# Antibody Fv mutants against a Cro/C1-type helix-turn-helix domain

## The starting design

The target is a Cro/C1-type helix-turn-helix DNA-binding domain protein, possibly a single domain of it, and the binder is an antibody Fv.

Target sequence: MAKKELITGNDLSLMMERLGIGINGLAWYWGIDRNTIGNYKRLGKKPLPKQKQFKILIRDLESNVEQVKAEFEETKQQ

Starting design: VH: EVKLLESGPGLVQPSQTLSLTCTVSGFHLLVKAVSWVRQPPGKGLEWIAAIAFDGTKYYNSALKSRLSINRDTSKSQVFLKMNSLQTEDTAIYFCTRIRGRGGIDYWGPGTMVTVSS VL: DIQMTQSPPSLSASLGDKVTITCQASQDIGRYLAWYQQKPGKAPRQLIRYASSLVLGTPSRFSGSGSGRDFSFSISNVASEDIASYYCLQFNSLLTFGAGTKLEIK

Computed backbone of the complex, before any changes:
Amino acid sequence: MAKKELITGNDLSLMMERLGIGINGLAWYWGIDRNTIGNYKRLGKKPLPKQKQFKILIRDLESNVEQVKAEFEETKQQ
Amino acid sequence: EVKLLESGPGLVQPSQTLSLTCTVSGFHLLVKAVSWVRQPPGKGLEWIAAIAFDGTKYYNSALKSRLSINRDTSKSQVFLKMNSLQTEDTAIYFCTRIRGRGGIDYWGPGTMVTVSS
Amino acid sequence: DIQMTQSPPSLSASLGDKVTITCQASQDIGRYLAWYQQKPGKAPRQLIRYASSLVLGTPSRFSGSGSGRDFSFSISNVASEDIASYYCLQFNSLLTFGAGTKLEIK
């Protein structure tokens, strides 16, 4: 299996689509401004900054996405 | 299993610098923020400082001039230094985990720091 | 910085009573408020997050409500194991605890 050494903006967009997590939920969970996430996605084929950090963040999100989505909905309840 | 464990000097003299270490397991420092909270004997909880997953540092404004928070992500350790200790800094110091925007979800058992001459 | 005013500083209740604790924020914090229980000699534990969401394992007699600046925490049917100090925490901007409420049983 070929190793992908760098995570790109397109990889971020595809991961979000696959997991069903929107930009607001991701921004909330990671504690990053939503415009910053938008800028990362617009990198397209270019790599994300802080590769080690984002590899760990994405692995964590993939393992927890259903809890993350449920908790994000909790933040909206009255 | 999430664990946080504080270690520190126990007894310190006034004017000295407090150095505390929190060792964490069950999560990665690049994923979750860690903070310090203290509680003087018989008194309430006071948040002191935090270090976010991206290394951004946050301090209680009343204490900021005396505080420094750092981490070593490869050793799963977070460090707190507090300069110019006074007897009023006597407290149990807790290491805590912050979950995204969900507040503090895990606490260490705390370590007692007594500032006395 | 955001200040939290918690009332009352202490409560005395009989078993089975309903008690209510309030926290008021100095500015709008949305729903970014949690409630903690601390039994003597122990670290606090989270009971409620996002103003009203019970954390897994929190008995249903505990409840929270509010948004913006005004928040309430209630214990219905107070039991002896509820003897503790209770704290609100805002986590909208930095972290600020309320001063705490000590609950005693008559």
């Amino acid at each position: 299996m070929a190793k992908k050494e760098l995570i790109t903006g397109n990889d971020l967009s595809l991961m979000m689509e696959r997991l069903g997590i929107g930009i607001n939920g991701l921004a909330w969970y990671w504690g990053i401004d939503r415009n910053t996430i938008g800028n990362y996605k617009r990198l397209g084929k270019k790599p994300l900054p802080k590769q080690k950090q984002f590899k760990i963040l994405i692995r964590d999100l993939e393992s927890n996405v259903e809890q993350v989505k449920a908790e994000f909905e909790e933040t909206k309840q009255q | 299993e999430v664990k946080l464990l504080e270690s520190g000097p126990g007894l310190v003299q006034p004017s000295q610098t407090l150095s505390l270490t929190c060792t964490v397991s069950g999560f990665h420092l690049l994923v979750k923020a860690v903070s310090w909270v203290r509680q003087p004997p018989g008194k309430g909880l006071e948040w002191i400082a935090a270090i976010a997953f991206d290394g951004t540092k946050y301090y209680n404004s009343a204490l900021k001039s005396r505080l420094s928070i750092n981490r070593d992500t490869s050793k799963s350790q977070v460090f707190l230094k507090m300069n110019s200790l006074q007897t009023e800094d006597t407290a149990i110091y807790f290491c805590t985990r912050i979950r995204g925007r969900g507040g503090i979800d895990y606490w260490g058992p705390g370590t007692m720091v007594t500032v006395s001459s | 910085d955001i200040q939290m005013t918690q009332s009352p500083p202490s409560l005395s209740a009989s078993l089975g009573d309903k008690v209510t604790i309030t926290c008021q924020a100095s500015q709008d914090i949305g729903r970014y408020l949690a409630w903690y229980q601390q039994k003597p000699g122990k670290a606090p534990r989270q009971l409620i997050r996002y103003a009203s969401s019970l954390v897994l394992g929190t008995p249903s007699r505990f409840s929270g409500s509010g948004s913006g600046r005004d928040f309430s925490f209630s214990i219905s049917n107070v039991a002896s194991e509820d003897i503790a100090s209770y704290y609100c925490l805002q986590f909208n901007s930095l972290l600020t605890f309320g001063a705490g409420t000590k609950l005693e049983i008559k």

Every structure and outcome here is a computational prediction, untested by experiment. Residues are numbered sequentially along each chain, not by an antibody numbering scheme.

Heavy-chain CDR-H1 and CDR-H2 lie against the target's Q53, I56, L57 and D60 and reach its Y29, W30 and I32. CDR-H3 spans target W28 and E71. The light chain covers the target's C-terminal end, where framework residue R49 forms salt bridges with target E71 and E74, and CDR-L1 residue R31 meets target Q77 and Q78.

## CDR-H3 and CDR-L2 near target E71

The first mutant, heavy-chain G102K, replaces a CDR-H3 glycine that only grazes target E71. Predicted binding deteriorates relative to the starting design. The mutant has no reliable pose, so its contacts cannot be read. Although lysine complements glutamate in charge, the loop may need glycine's small size or backbone freedom here.

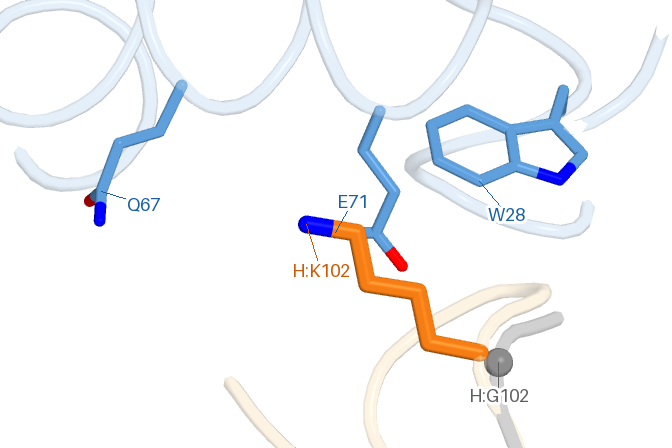
Heavy-chain G102K, laid onto the earlier pose near target W28, Q67 and E71, with the old side chain gray, the new one orange and target residues blue. Dashes in these pictures mark polar contacts in a single prediction; the text follows the consensus of the predictions, so the two can differ.

Light-chain Y50V alters a CDR-L2 tyrosine that hydrogen-bonds to target E71 and rests against E71, E74 and T75. The prediction flags a possible affinity loss. Again no dependable pose emerges. Valine has neither the ring nor the hydroxyl, and is probably too short to bridge these helical residues.

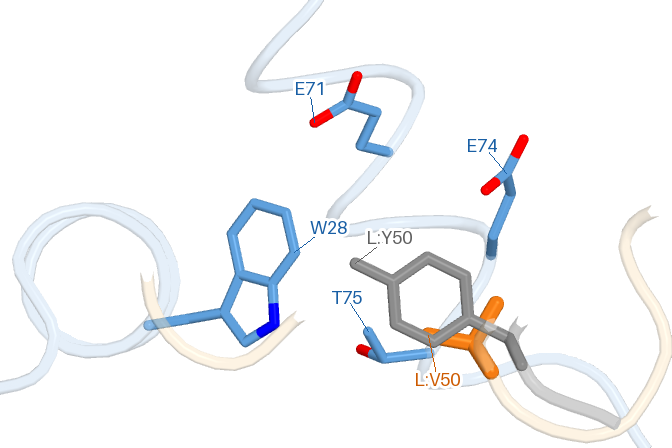
Light-chain Y50V with target W28, E71, E74 and T75.

## The heavy-chain loops between target W28 and L57

Heavy-chain F53I changes a CDR-H2 phenylalanine that sits against target W30, I32, Q53 and L57 and hydrogen-bonds to Q53 through its backbone. The computed effect is favorable for binding, and this mutant becomes the best design so far.

The isoleucine keeps the backbone bond and the contacts with target W30 and L57. Heavy-chain D54 gains a backbone hydrogen bond to target K50, and heavy-chain R101 bonds backbone to backbone with target W28, while heavy-chain V31 leaves target I56. A smaller hydrophobic side chain may let the neighboring loops settle more closely.

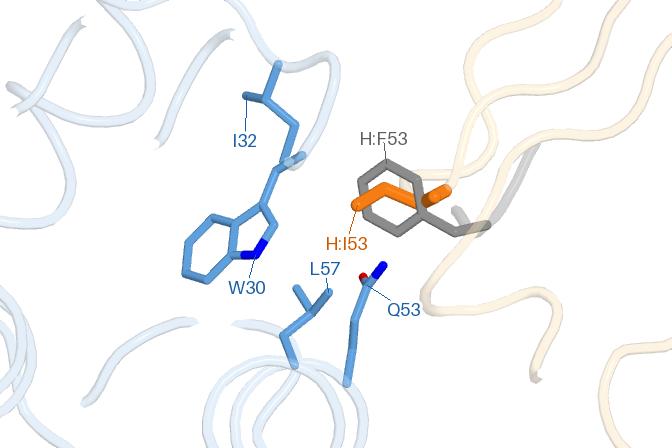
Heavy-chain F53I with target W30, I32, Q53 and L57.

Heavy-chain G100R puts arginine in place of a CDR-H3 glycine that lightly brushes target W28, Y29 and G31. Against the best design so far, the predicted outcome is a large loss. The arginine lies against target G31, but both hydrogen bonds gained with F53I disappear, as does the contact between heavy-chain I53 and target W30. In this background, the added bulk may unsettle the surrounding loops.

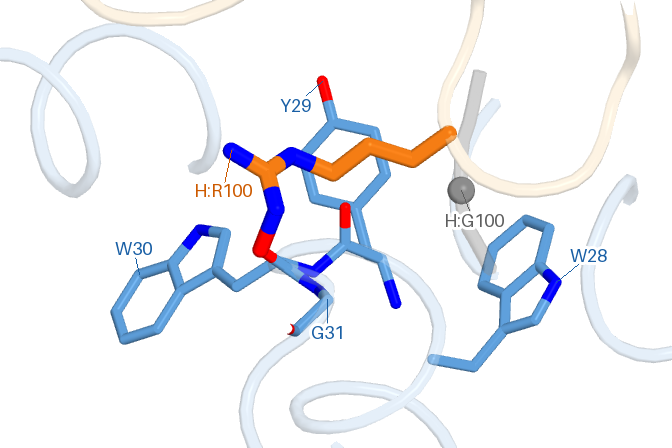
Heavy-chain G100R with target W28, Y29, W30 and G31.

Heavy-chain A52Y enlarges a CDR-H2 residue that has no persistent contact with the target. Predicted affinity increases, and the mutation joins F53I in the best design so far. The tyrosine only skims target G31, which hardly explains the gain. Its ring may fill space between the binder's loops and steady them.

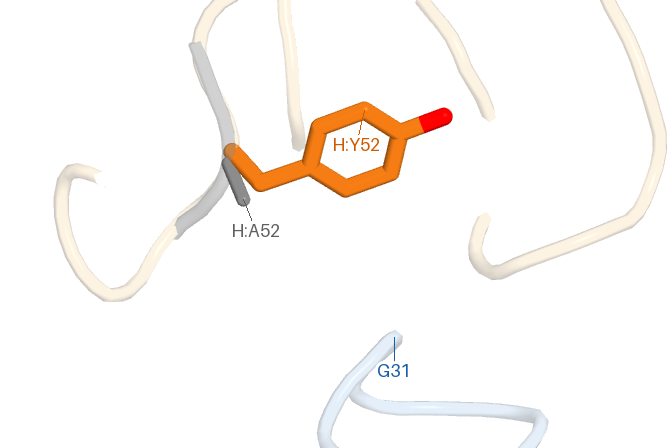
Heavy-chain A52Y with target G31.

Heavy-chain L30E replaces a CDR-H1 leucine that leans on target Q53 and forms a backbone hydrogen bond with it. By the model's reckoning, this mutant is a weaker binder than the best design so far. Glutamate keeps both interactions and also reaches target I56. The cost of shielding a charge from water beside that hydrophobic residue may outweigh the extra contact.

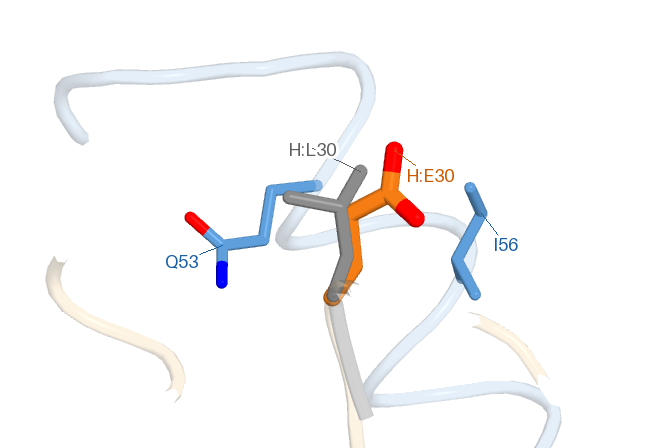
Heavy-chain L30E with target Q53 and I56.

## CDR-L2 and CDR-H2 beside target E74 and G31

Light-chain S53D changes a CDR-L2 serine in marginal contact with target E74. Modelled binding deteriorates. The aspartate places its negative charge close to that of E74, making repulsion the likely cause. Across the interface, heavy-chain V31 also loses contact with target L57.

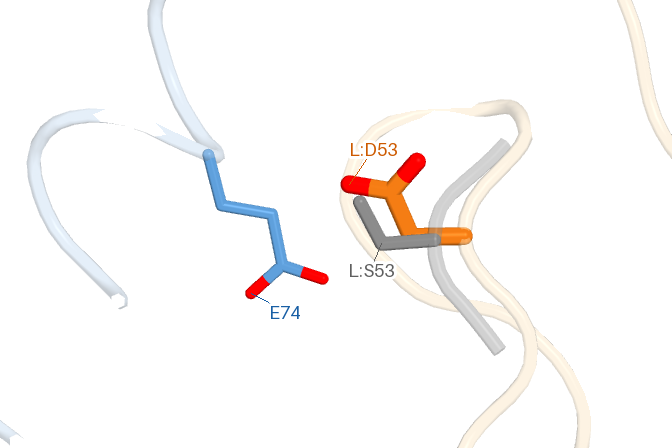
Light-chain S53D with target E74.

Heavy-chain Y52E exchanges the tyrosine that skims target G31 for glutamate. The prediction points to a large affinity loss. The glutamate finds no lasting partner on the target. Light-chain S53 gains a hydrogen bond to target E74, but heavy-chain V31 leaves target L57 and heavy-chain R101 loses its backbone bond with target W28. These indirect changes fit the idea that the ring supports the heavy-chain loops.

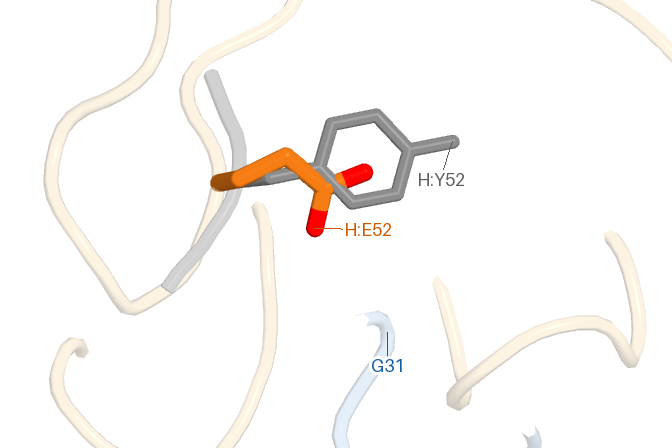
Heavy-chain Y52E with target G31.

## CDR-H3 and the loops flanking it

Heavy-chain G100R now enters a design carrying both F53I and A52Y, in which the glycine still only brushes target W28, Y29 and G31. The computed effect is strongly favorable, and the triple mutant becomes the best design so far.

The arginine again lies against target G31. This time heavy-chain R99 gains a hydrogen bond to the backbone of target W28, and heavy-chain L30 and K32 gain packing against target K52 and Y29, respectively. Heavy-chain I53 leaves target W30, R99 stops packing against target E71, and R101 loses its backbone-to-backbone bond with target W28. The two G100R mutants differ only at heavy-chain position 52, so the tyrosine appears to let the arginine pay off, though the contacts do not show how.

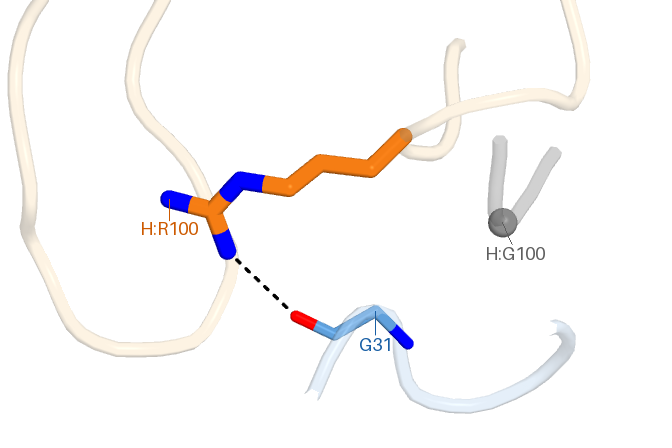
Heavy-chain G100R with target G31, the old binder laid onto the new pose.

Heavy-chain K32F replaces the CDR-H1 lysine that lies along target Y29. Compared with the best design so far, the predicted result is a heavy loss. The phenylalanine makes no sustained target contact. Heavy-chain R100 gains contacts with target Y29 and W30, including a hydrogen bond to the Y29 backbone, while heavy-chain R99 loses its bonds to the W28 and Y29 backbone and its packing on W28. The rigid ring probably disturbs CDR-H3 where the flexible lysine does not.

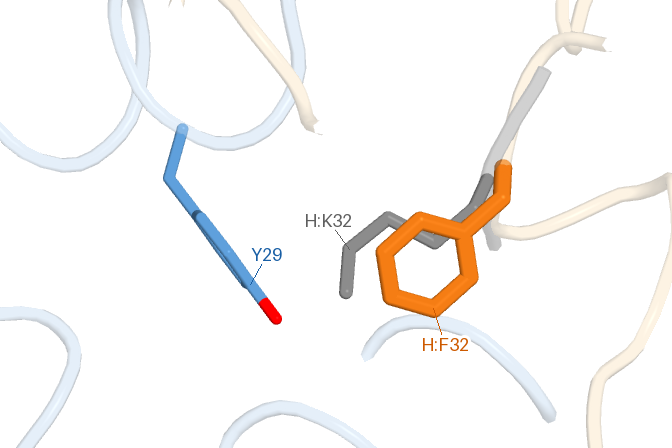
Heavy-chain K32F with target Y29.

Light-chain Y50F removes only the hydroxyl from the tyrosine that hydrogen-bonds to target E71 and rests on E71, E74 and T75. Predicted affinity decreases sharply. The ring stays against E74 and T75 but loses both interactions with E71, and a new contact between light-chain R31 and target Q78 does not compensate. The hydroxyl's bond to the carboxylate therefore appears to matter greatly.

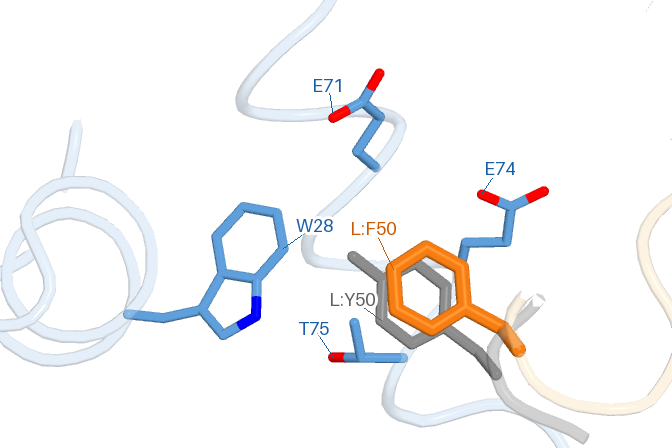
Light-chain Y50F with target W28, E71, E74 and T75.

Heavy-chain R99F changes a CDR-H3 arginine that lies against target W28 and Y29, hydrogen-bonds to the backbone of both and forms a salt bridge with target E71. The model rates this mutant a much weaker binder than the best design so far.

Phenylalanine keeps the packing but cannot supply the polar bonds, which likely accounts for the loss. Light-chain Y50 gains a hydrogen bond to target W28, but heavy-chain L30, K32 and R101 lose interactions with target K52, Y29 and W28, respectively.

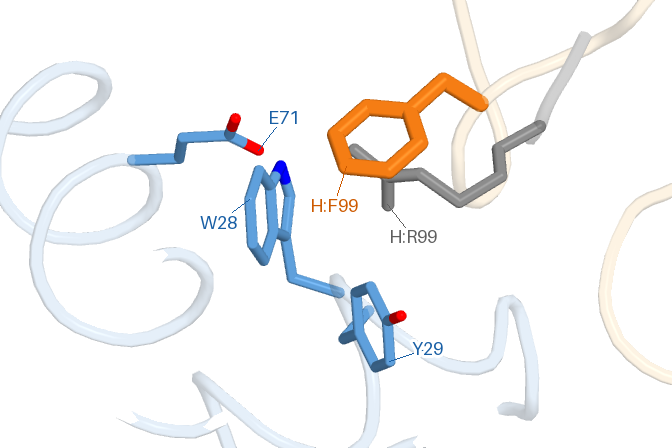
Heavy-chain R99F with target W28, Y29 and E71.

## Positions along CDR-H2 and CDR-L2

Heavy-chain T56N alters a CDR-H2 threonine with no regular target contact. Predicted binding remains comparable, and the mutation is not carried forward. Asparagine also stays clear of the target, so exchanging these small polar residues plausibly matters little, although heavy-chain R100 loses contact with target G31.

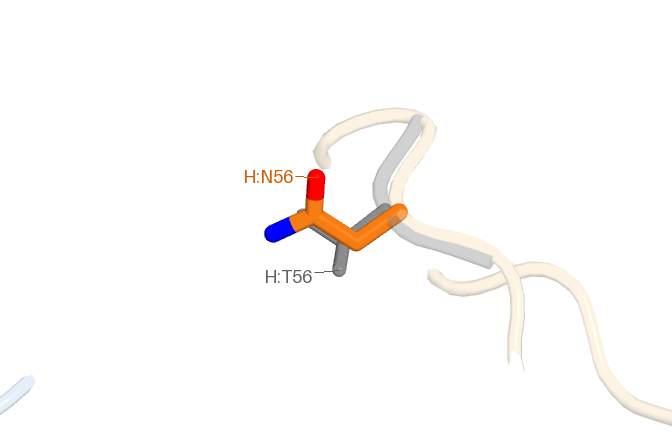
Heavy-chain T56N, with no target residue close enough to be drawn.

Heavy-chain I53F restores the original phenylalanine where isoleucine touches target L57 and makes a backbone hydrogen bond to target Q53. The prediction flags a substantial affinity loss. No trustworthy pose is found, so the cause is uncertain, but the ring may fit poorly with heavy-chain Y52 and R100 present. Isoleucine is preferred in both backgrounds tested.

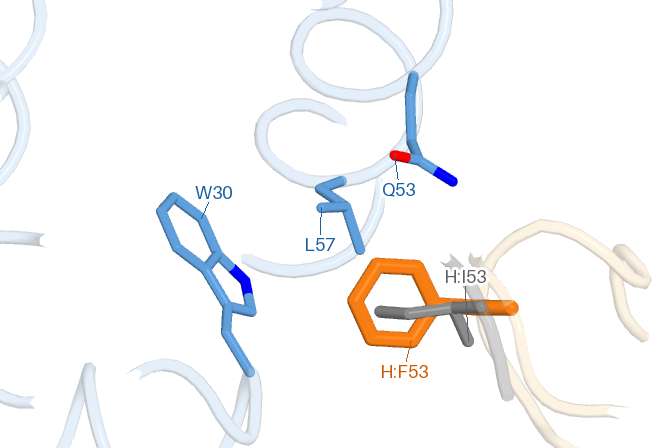
Heavy-chain I53F with target W30, Q53 and L57.

Light-chain S53R replaces the serine, which in the best design so far touches target E74 and hydrogen-bonds to it. The computed effect is strongly unfavorable. This mutant cannot be placed reliably on the target, leaving no contacts to explain the result. Since both aspartate and arginine fare worse, the site seems to suit a small, neutral hydrogen-bond donor more than either charge.

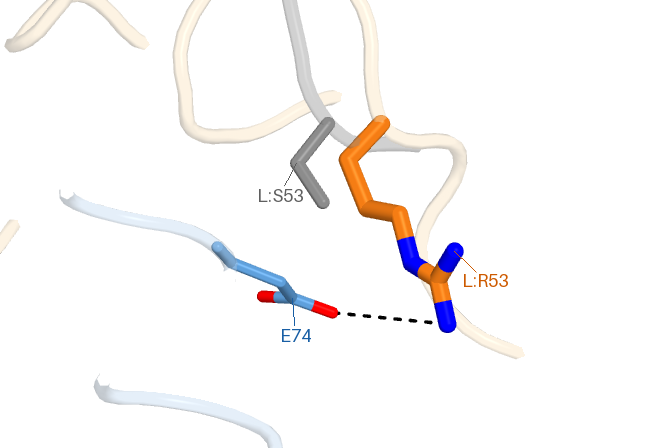
Light-chain S53R with target E74.

## What the target wants from a binder

The best design overall carries heavy-chain A52Y, F53I and G100R. It is predicted to bind far better than the starting design, and its interface is modelled with confidence.

Final design: VH: EVKLLESGPGLVQPSQTLSLTCTVSGFHLLVKAVSWVRQPPGKGLEWIAAIYIDGTKYYNSALKSRLSINRDTSKSQVFLKMNSLQTEDTAIYFCTRIRRRGGIDYWGPGTMVTVSS VL: DIQMTQSPPSLSASLGDKVTITCQASQDIGRYLAWYQQKPGKAPRQLIRYASSLVLGTPSRFSGSGSGRDFSFSISNVASEDIASYYCLQFNSLLTFGAGTKLEIK

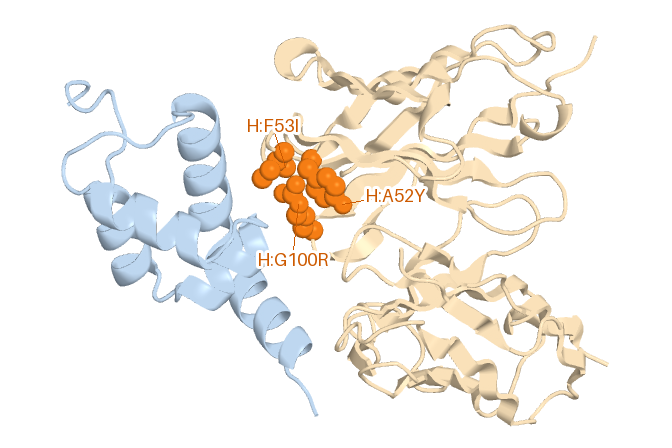
The final complex, with the target pale blue, the binder pale orange and side chains that differ from the start as orange spheres.

Around the target's acidic E71 and E74, the predictions favor positive charges and hydroxyl groups in specific places. Heavy-chain R99 links E71 to the target's W28 and Y29 backbone, and light-chain Y50 and S53 hydrogen-bond to E71 and E74, respectively. Light-chain R49 pairs with both glutamates, although it is not varied here.

Along the target's K52 to D60 stretch, the predictions favor aliphatic side chains at heavy-chain L30 and I53, alongside the untested H28 and V31. Near target Y29 and G31, they favor a flexible lysine at heavy-chain 32, tyrosine at 52 and arginine at 100, the last only with that tyrosine present.

The predictions disfavor glutamate at heavy-chain 30 or 52, phenylalanine at heavy-chain 32, 53 or 99, and loss of the light-chain Y50 hydroxyl. They also disfavor adding positive charge merely because a glutamate is near, as at heavy-chain 102 and light-chain 53, or placing aspartate beside target E74.